Shaping a minibinder against 6-carboxy-5,6,7,8-tetrahydropterin synthase

The bacterial target: MFEIKVTEQFCASHQLRGHDGRCENLHGHNWQVDVAAESRELDKIGVVVDFEEVKRTLHDILEEFDHRNLNDCPPFDNGKNPTAELLAEHIYASLEKAFGAGRFRFTSVTVWETKDACATYRP

The starting 91-residue binder: GLSDEEFLRYVRRSIRRVRRRFRRLERRAERLGDEDLYNMYSFFAQNLADSDEELARYDSARIRRYRRYLRRKVRKLKRYVREYERAMAKR

The two are predicted to dock like this:
Amino acid sequence: MFEIKVTEQFCASHQLRGHDGRCENLHGHNWQVDVAAESRELDKIGVVVDFEEVKRTLHDILEEFDHRNLNDCPPFDNGKNPTAELLAEHIYASLEKAFGAGRFRFTSVTVWETKDACATYRP
Amino acid sequence: GLSDEEFLRYVRRSIRRVRRRFRRLERRAERLGDEDLYNMYSFFAQNLADSDEELARYDSARIRRYRRYLRRKVRKLKRYVREYERAMAKR
């Protein structure tokens, strides 16, 4: 089994609604996104999947959030809290839609809100 | 089309112009006393300054590799700052 990881970053703010219904302060973060993919078989040139293809697709997904308030961006523009957990799940779904079924599969998306704190989604 | 060097200069110039627009929004948020918007615009402006410095280190191979992404990023940054300018004009 071979696994690869790709990392990308973007800049965005978000505001979370707390347990008491109050909105927390708007906070900006430099978000890091780590994506893992695996395959038992390598392709003809010996890779799981082209790093640049994954990075380009991830860039396209993240550029819809870059330099925005996440609360104004689908799927978070309807009251859904833009947490690291839900962002990870959304990015995973977007990658799966973009690549579809094949020889390799995405196994996880990890979203770092700060350098010290992250959330991981695994389907 | 533009050479790799000319393209990088275009991207960097565009980013610096968007940064200045976020700095103007920052000043407007300050005058309105809106701390949340002030902090957001300040953060976005700083991130763009950092991006400009990082781009200064790109060689030709890296410019060619990311050319399409950088062009799209510039387009989206210009759109987003304009949206914020429109929203602030209502204030």

The site spans target strand residues 11–13 and 27–30, neighbouring loops including His67, and a helix bearing Asp60 and Glu63. Binder positions 36–48 lie on helix 2, and 65–84 on helix 3. Substitutions are always in the binder, and their contact partners in the target. All structures and outcomes are computed, so experiments might disagree.

Round 1. Binder Phe43 lies against the target's strands, Leu48 touches His67, and Glu83 pairs with Arg68. Before I order F43Y/L48S/E83V, does it hurt binding?

Prediction: Yes, binding suffers. The binder shifts, Tyr43 keeps only Cys11, and the other two positions lose their partners. Any of these losses could contribute.

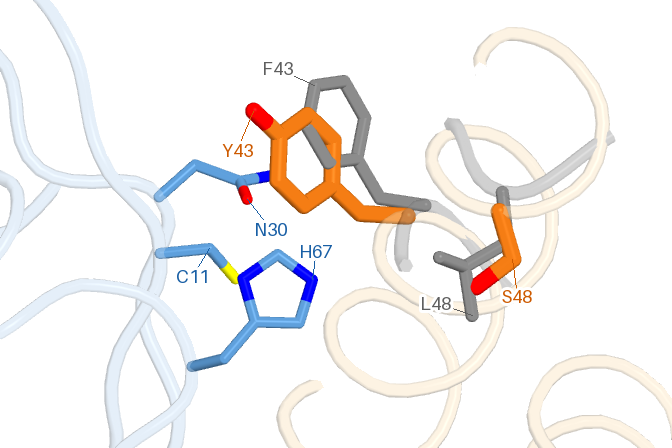
F43Y/L48S near target Cys11, Asn30 and His67, with the old binder overlaid on the new pose (old side chains gray, new orange, target blue). The close-ups each come from a single predicted structure, whose polar contacts are dashed; the text counts only contacts that most of the models share.

Round 2. Binder Asp36 touches Leu26, while Phe44 nestles among Cys11, Ala12, His67 and Arg68. Would D36E/F44R bind more tightly or more loosely?

Prediction: Far more loosely. No reliable placement emerges, so contacts cannot explain it, though a charge may be unwelcome where the aromatic ring sat.

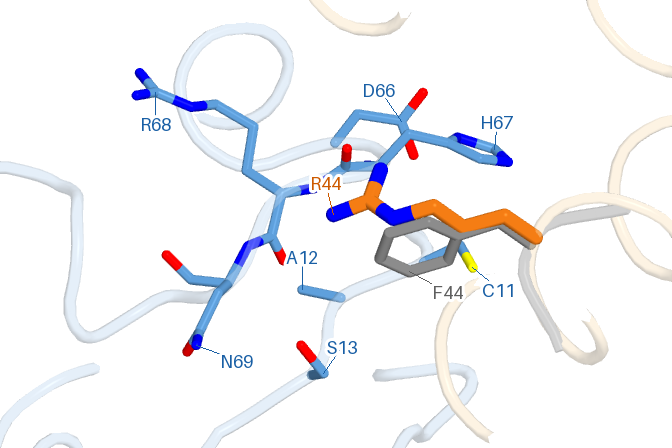
F44R overlaid on the earlier pose, near target Cys11, His67 and Arg68.

Round 3. Binder Tyr80 hydrogen-bonds to Glu63's backbone and leans on Arg68. Is Y80R a gain or a loss?

Prediction: A large gain, making this the baseline for further substitutions. Arg80 still rests against target Arg68 despite their like charges, so the contacts leave the gain unexplained.

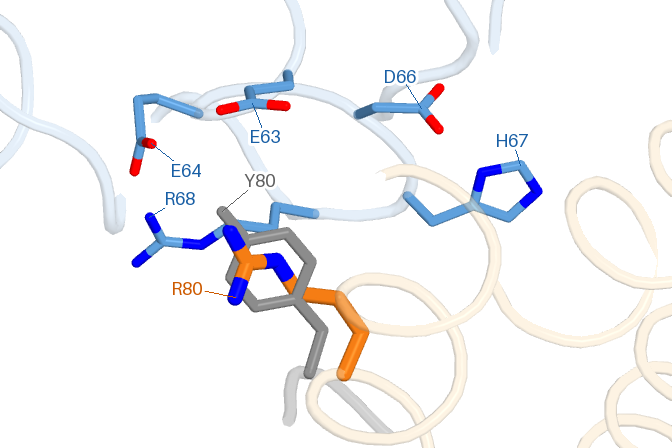
Y80R beside target Glu63, Asp66 and Arg68.

Round 4. Binder Phe44 spans target residues 11–13, His67 and Arg68; Tyr69 touches His59; Lys76 pairs with Glu64. Does F44L/Y69F/K76H hurt binding?

Prediction: Yes, badly. Phe69 retains His59 and His76 hydrogen-bonds to Asp66, but Leu44 reaches only His67. Leucine is probably too small to bridge strand and loop.

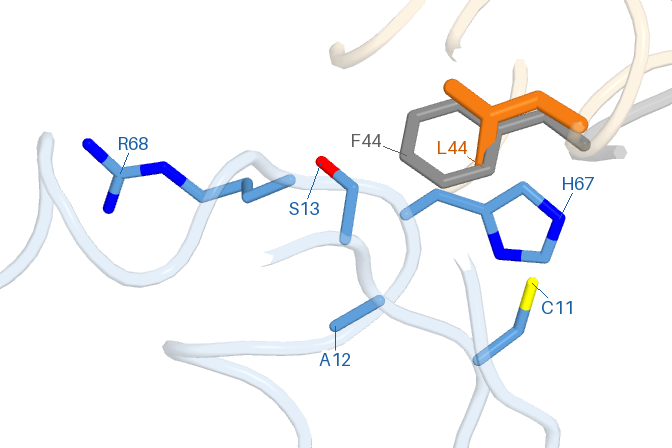
F44L among target Cys11, Ala12, Ser13, His67 and Arg68.

Round 5. Binder Arg65 touches Glu52, and Tyr66 meets His59. Could you tell me whether R65F/Y66W binds more tightly or more loosely than the baseline?

Prediction: Much more loosely. Phe65 finds no lasting partner, Trp66 moves to Lys55, and binder Arg68 loses its salt bridge to Asp60. Poorer charge pairing may be responsible.

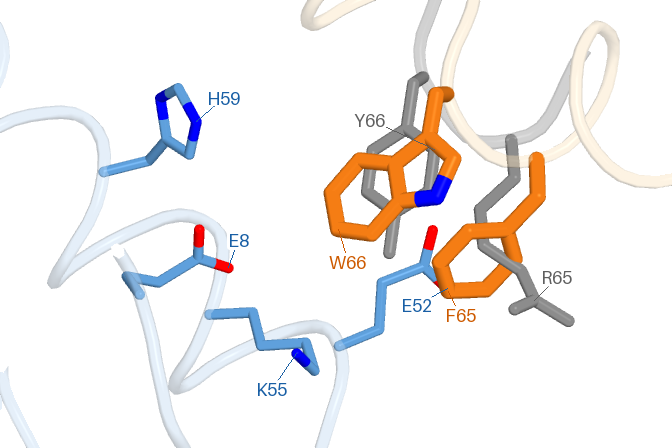
R65F/Y66W near target Glu52, Lys55 and His59.

Round 6. Binder Leu48 rests on His67. Would L48S alone be a gain or a loss?

Prediction: A large loss. Serine only grazes His67, suggesting that this target ring needs leucine's larger hydrophobic surface against it.

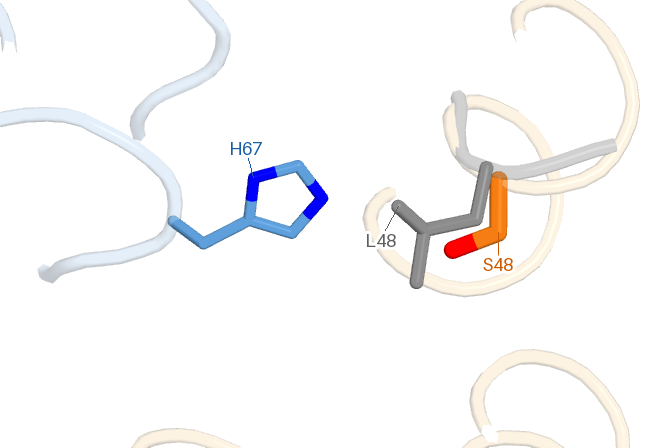
L48S beside target His67.

Round 7. Binder Lys76 touches Glu63 and pairs with Glu64, while Leu77 meets His67. Before I order K76V/L77I, does it weaken binding?

Prediction: Yes, it does. The Glu63 and His67 contacts survive, but valine cannot form a salt bridge. A nonpolar side chain may suit these acidic neighbours poorly, although neither substitution is tested alone.

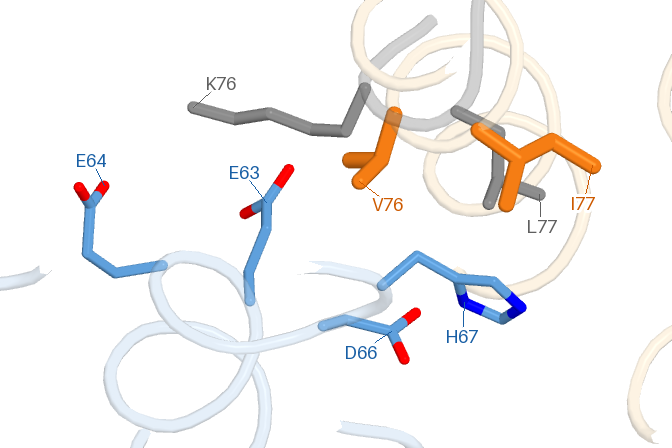
K76V/L77I near target Glu63, Glu64 and His67.

Round 8. Binder Asn39 grazes Leu26, Phe43 covers Cys11 and residues 28–30, and Tyr66 touches His59. Would N39Q/F43V/Y66W hold more tightly or more loosely?

Prediction: More tightly, and all three join the baseline. The longer Gln39 hydrogen-bonds to His27 and Gly28's backbone, Val43 retains Gly28 and His29, and Trp66 spreads across Lys55, Arg56 and His59. Added reach and surface plausibly help, but Trp66 also appears in round 5's loss.

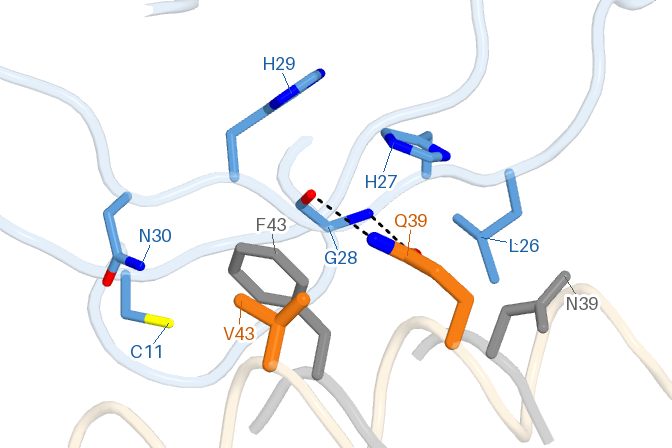
N39Q/F43V beside target His27, Gly28 and His29.

Round 9. Binder Gln39 bonds to His27 and Gly28, Met40 touches Ser13, and Arg72 pairs with Asp60 and Glu63. Is Q39M/M40F/R72A a gain or a loss?

Prediction: A heavy loss. Phe40 adds Leu26, but Met39 and Ala72 disengage. The extra packing apparently cannot replace the hydrogen bonds and salt bridges.

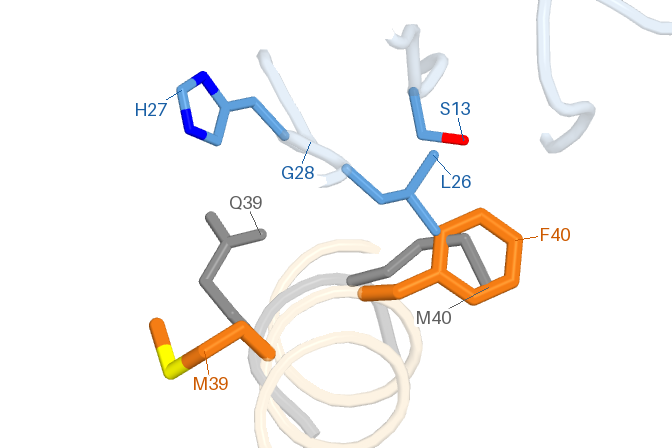
Q39M/M40F near target Ser13, Leu26 and His27.

Round 10. Binder Val43 touches Gly28 and His29, Leu48 meets His67, and Arg72 pairs with Asp60 and Glu63. Would V43L/L48R/R72N hurt binding?

Prediction: Yes, binding suffers. Leu43 covers more strand surface, but Arg48 leaves His67 and Asn72 has no stable partner. Those two losses seem the likelier causes.

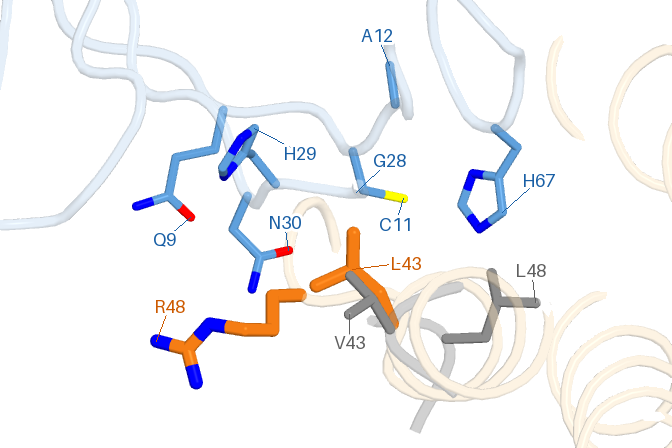
V43L/L48R near target Cys11, Asn30 and His67.

Round 11. Binder Met40 touches Ser13, and Lys76 pairs with Glu63 and Glu64. Does M40V/K76N bind more tightly or more loosely?

Prediction: More tightly, and both are kept. Val40 fits against Ser13, Leu26 and His27. Target Glu63 gains hydrogen bonds from Asn76 and Tyr69 and swaps its Arg72 salt bridge for one with Arg80. Compact packing, this rearranged polar network, or both may account for the gain.

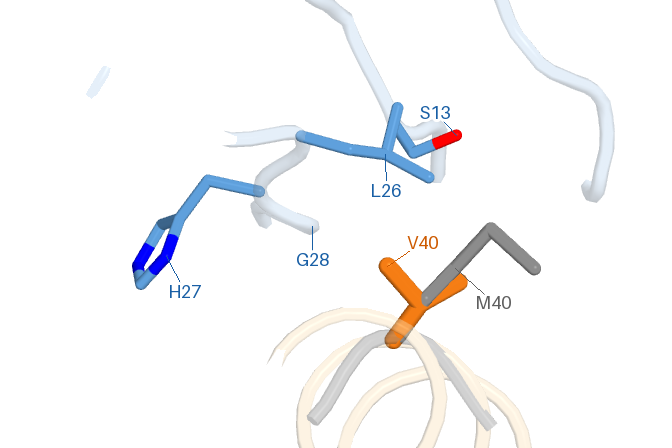
M40V among target Ser13, Leu26 and His27.

Round 12. Binder Tyr69 hydrogen-bonds to His59 and Glu63. Would Y69F be a gain or a loss?

Prediction: Neither, so the baseline keeps tyrosine. Phe69 still touches both partners, and binder Lys73 picks up Glu63, perhaps compensating for the missing hydroxyl.

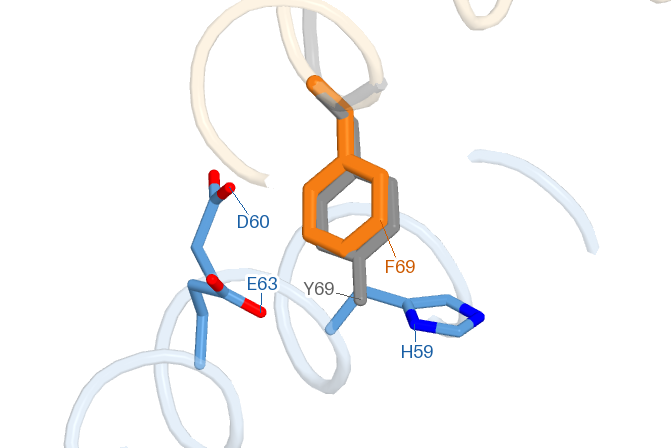
Y69F beside target His59, Asp60 and Glu63.

Round 13. Binder Gln39 bonds to His27 and Gly28, Leu77 touches His67, and Tyr84 bonds to His67's backbone. Before I order Q39H/L77S/Y84S, does it hurt binding?

Prediction: Yes, binding weakens. None of the replacements holds a contact. The serines are probably too short, and histidine may lack glutamine's flexible reach.

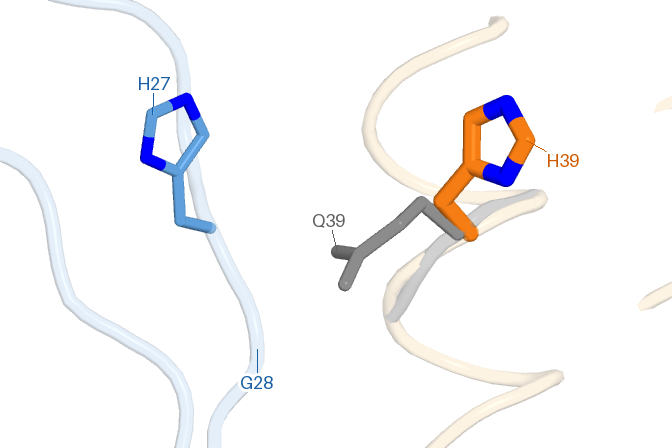
Q39H near target His27 and Gly28.

Round 14. Binder Gln39 bonds to His27 and Gly28, while Val43 covers Gly28 and His29. Would Q39A/V43F bind more tightly or more loosely?

Prediction: More loosely. Phe43 reaches Cys11, Gly28 and Asn30, but alanine cannot supply glutamine's hydrogen bonds, a likely cost.

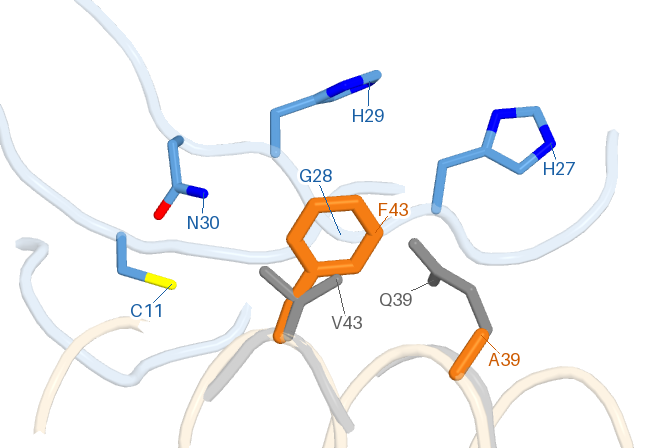
Q39A/V43F near target Cys11, His27, Gly28 and Asn30.

Round 15. Binder Val40 touches Ser13, Leu26 and His27; Arg65 skims Glu52 and Arg56; Arg80 engages Glu63, Asp66 and Arg68. Is V40M/R65F/R80Y a gain or a loss?

Prediction: A loss. Phe65 settles against Glu52 and Arg56, but Met40 misses His27 and Tyr80 keeps only Arg68. Round 3 suggests that giving up Arg80 contributes.

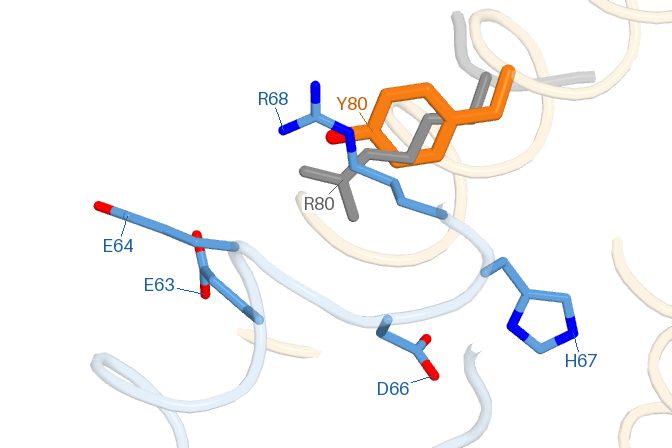
R80Y beside target Glu63, Asp66 and Arg68.

Round 16. Binder Tyr69 bonds to His59 and Glu63, Lys73 pairs with Asp66, and Val43 touches Gly28 and His29. Does V43L/Y69R/K73Y hurt binding?

Prediction: No, it is essentially neutral, and the baseline stays. Leu43 adds Cys11 and Asn30, Arg69 takes over Asp60 from binder Arg72, and Tyr73 forfeits the Asp66 salt bridge. Gains and losses may cancel.

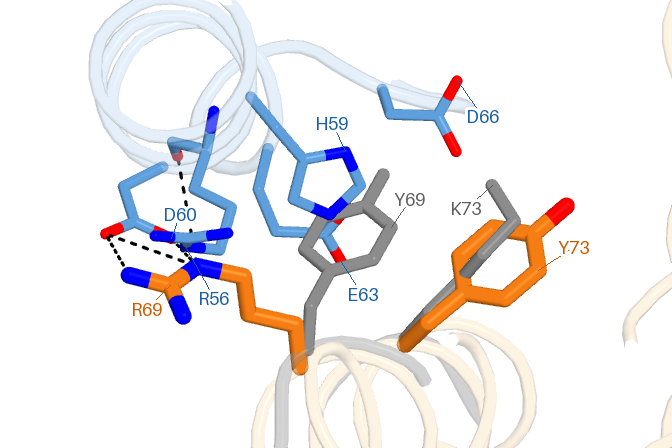
Y69R/K73Y near target Arg56, Asp60 and Asp66.

The best design comes from round 11, carries N39Q/M40V/F43V/Y66W/K76N/Y80R, and is predicted to bind far better than the start: GLSDEEFLRYVRRSIRRVRRRFRRLERRAERLGDEDLYQVYSVFAQNLADSDEELARYDSARIRRWRRYLRRKVRNLKRRVREYERAMAKR

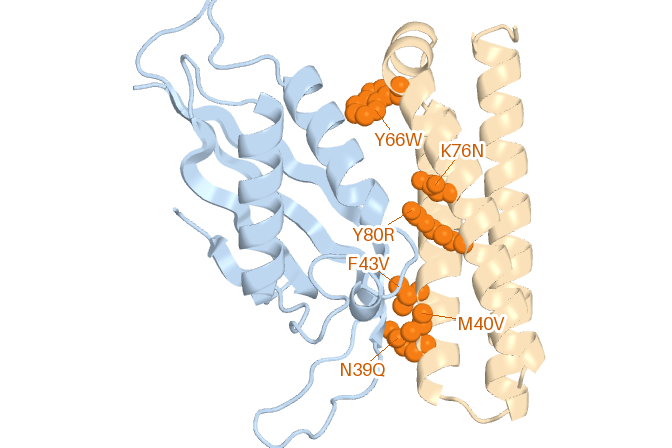
The final complex, with the target pale blue, the binder pale orange and side chains changed from the start as orange spheres.

What does this target want from a binder? The predictions favor hydrophobic cover around target His67 from binder Phe44, Leu48 and Leu77. Along the strands, they favor hydrogen-bonding Gln39 beside compact Val40, with valine or possibly leucine at 43. Facing the target helix, they favor aromatic Trp66, tyrosine or phenylalanine at 69, and basic or polar partners for the acidic residues: Arg72, Asn76 and Arg80.

Single substitutions support Leu48 and Arg80 most directly and suggest that Tyr69's hydroxyl is dispensable; the other preferences rest on combined changes. The predictions discourage shrinking or charging binder positions 44 and 48, removing Gln39's hydrogen bonds, and placing nonpolar side chains at 72 or 76.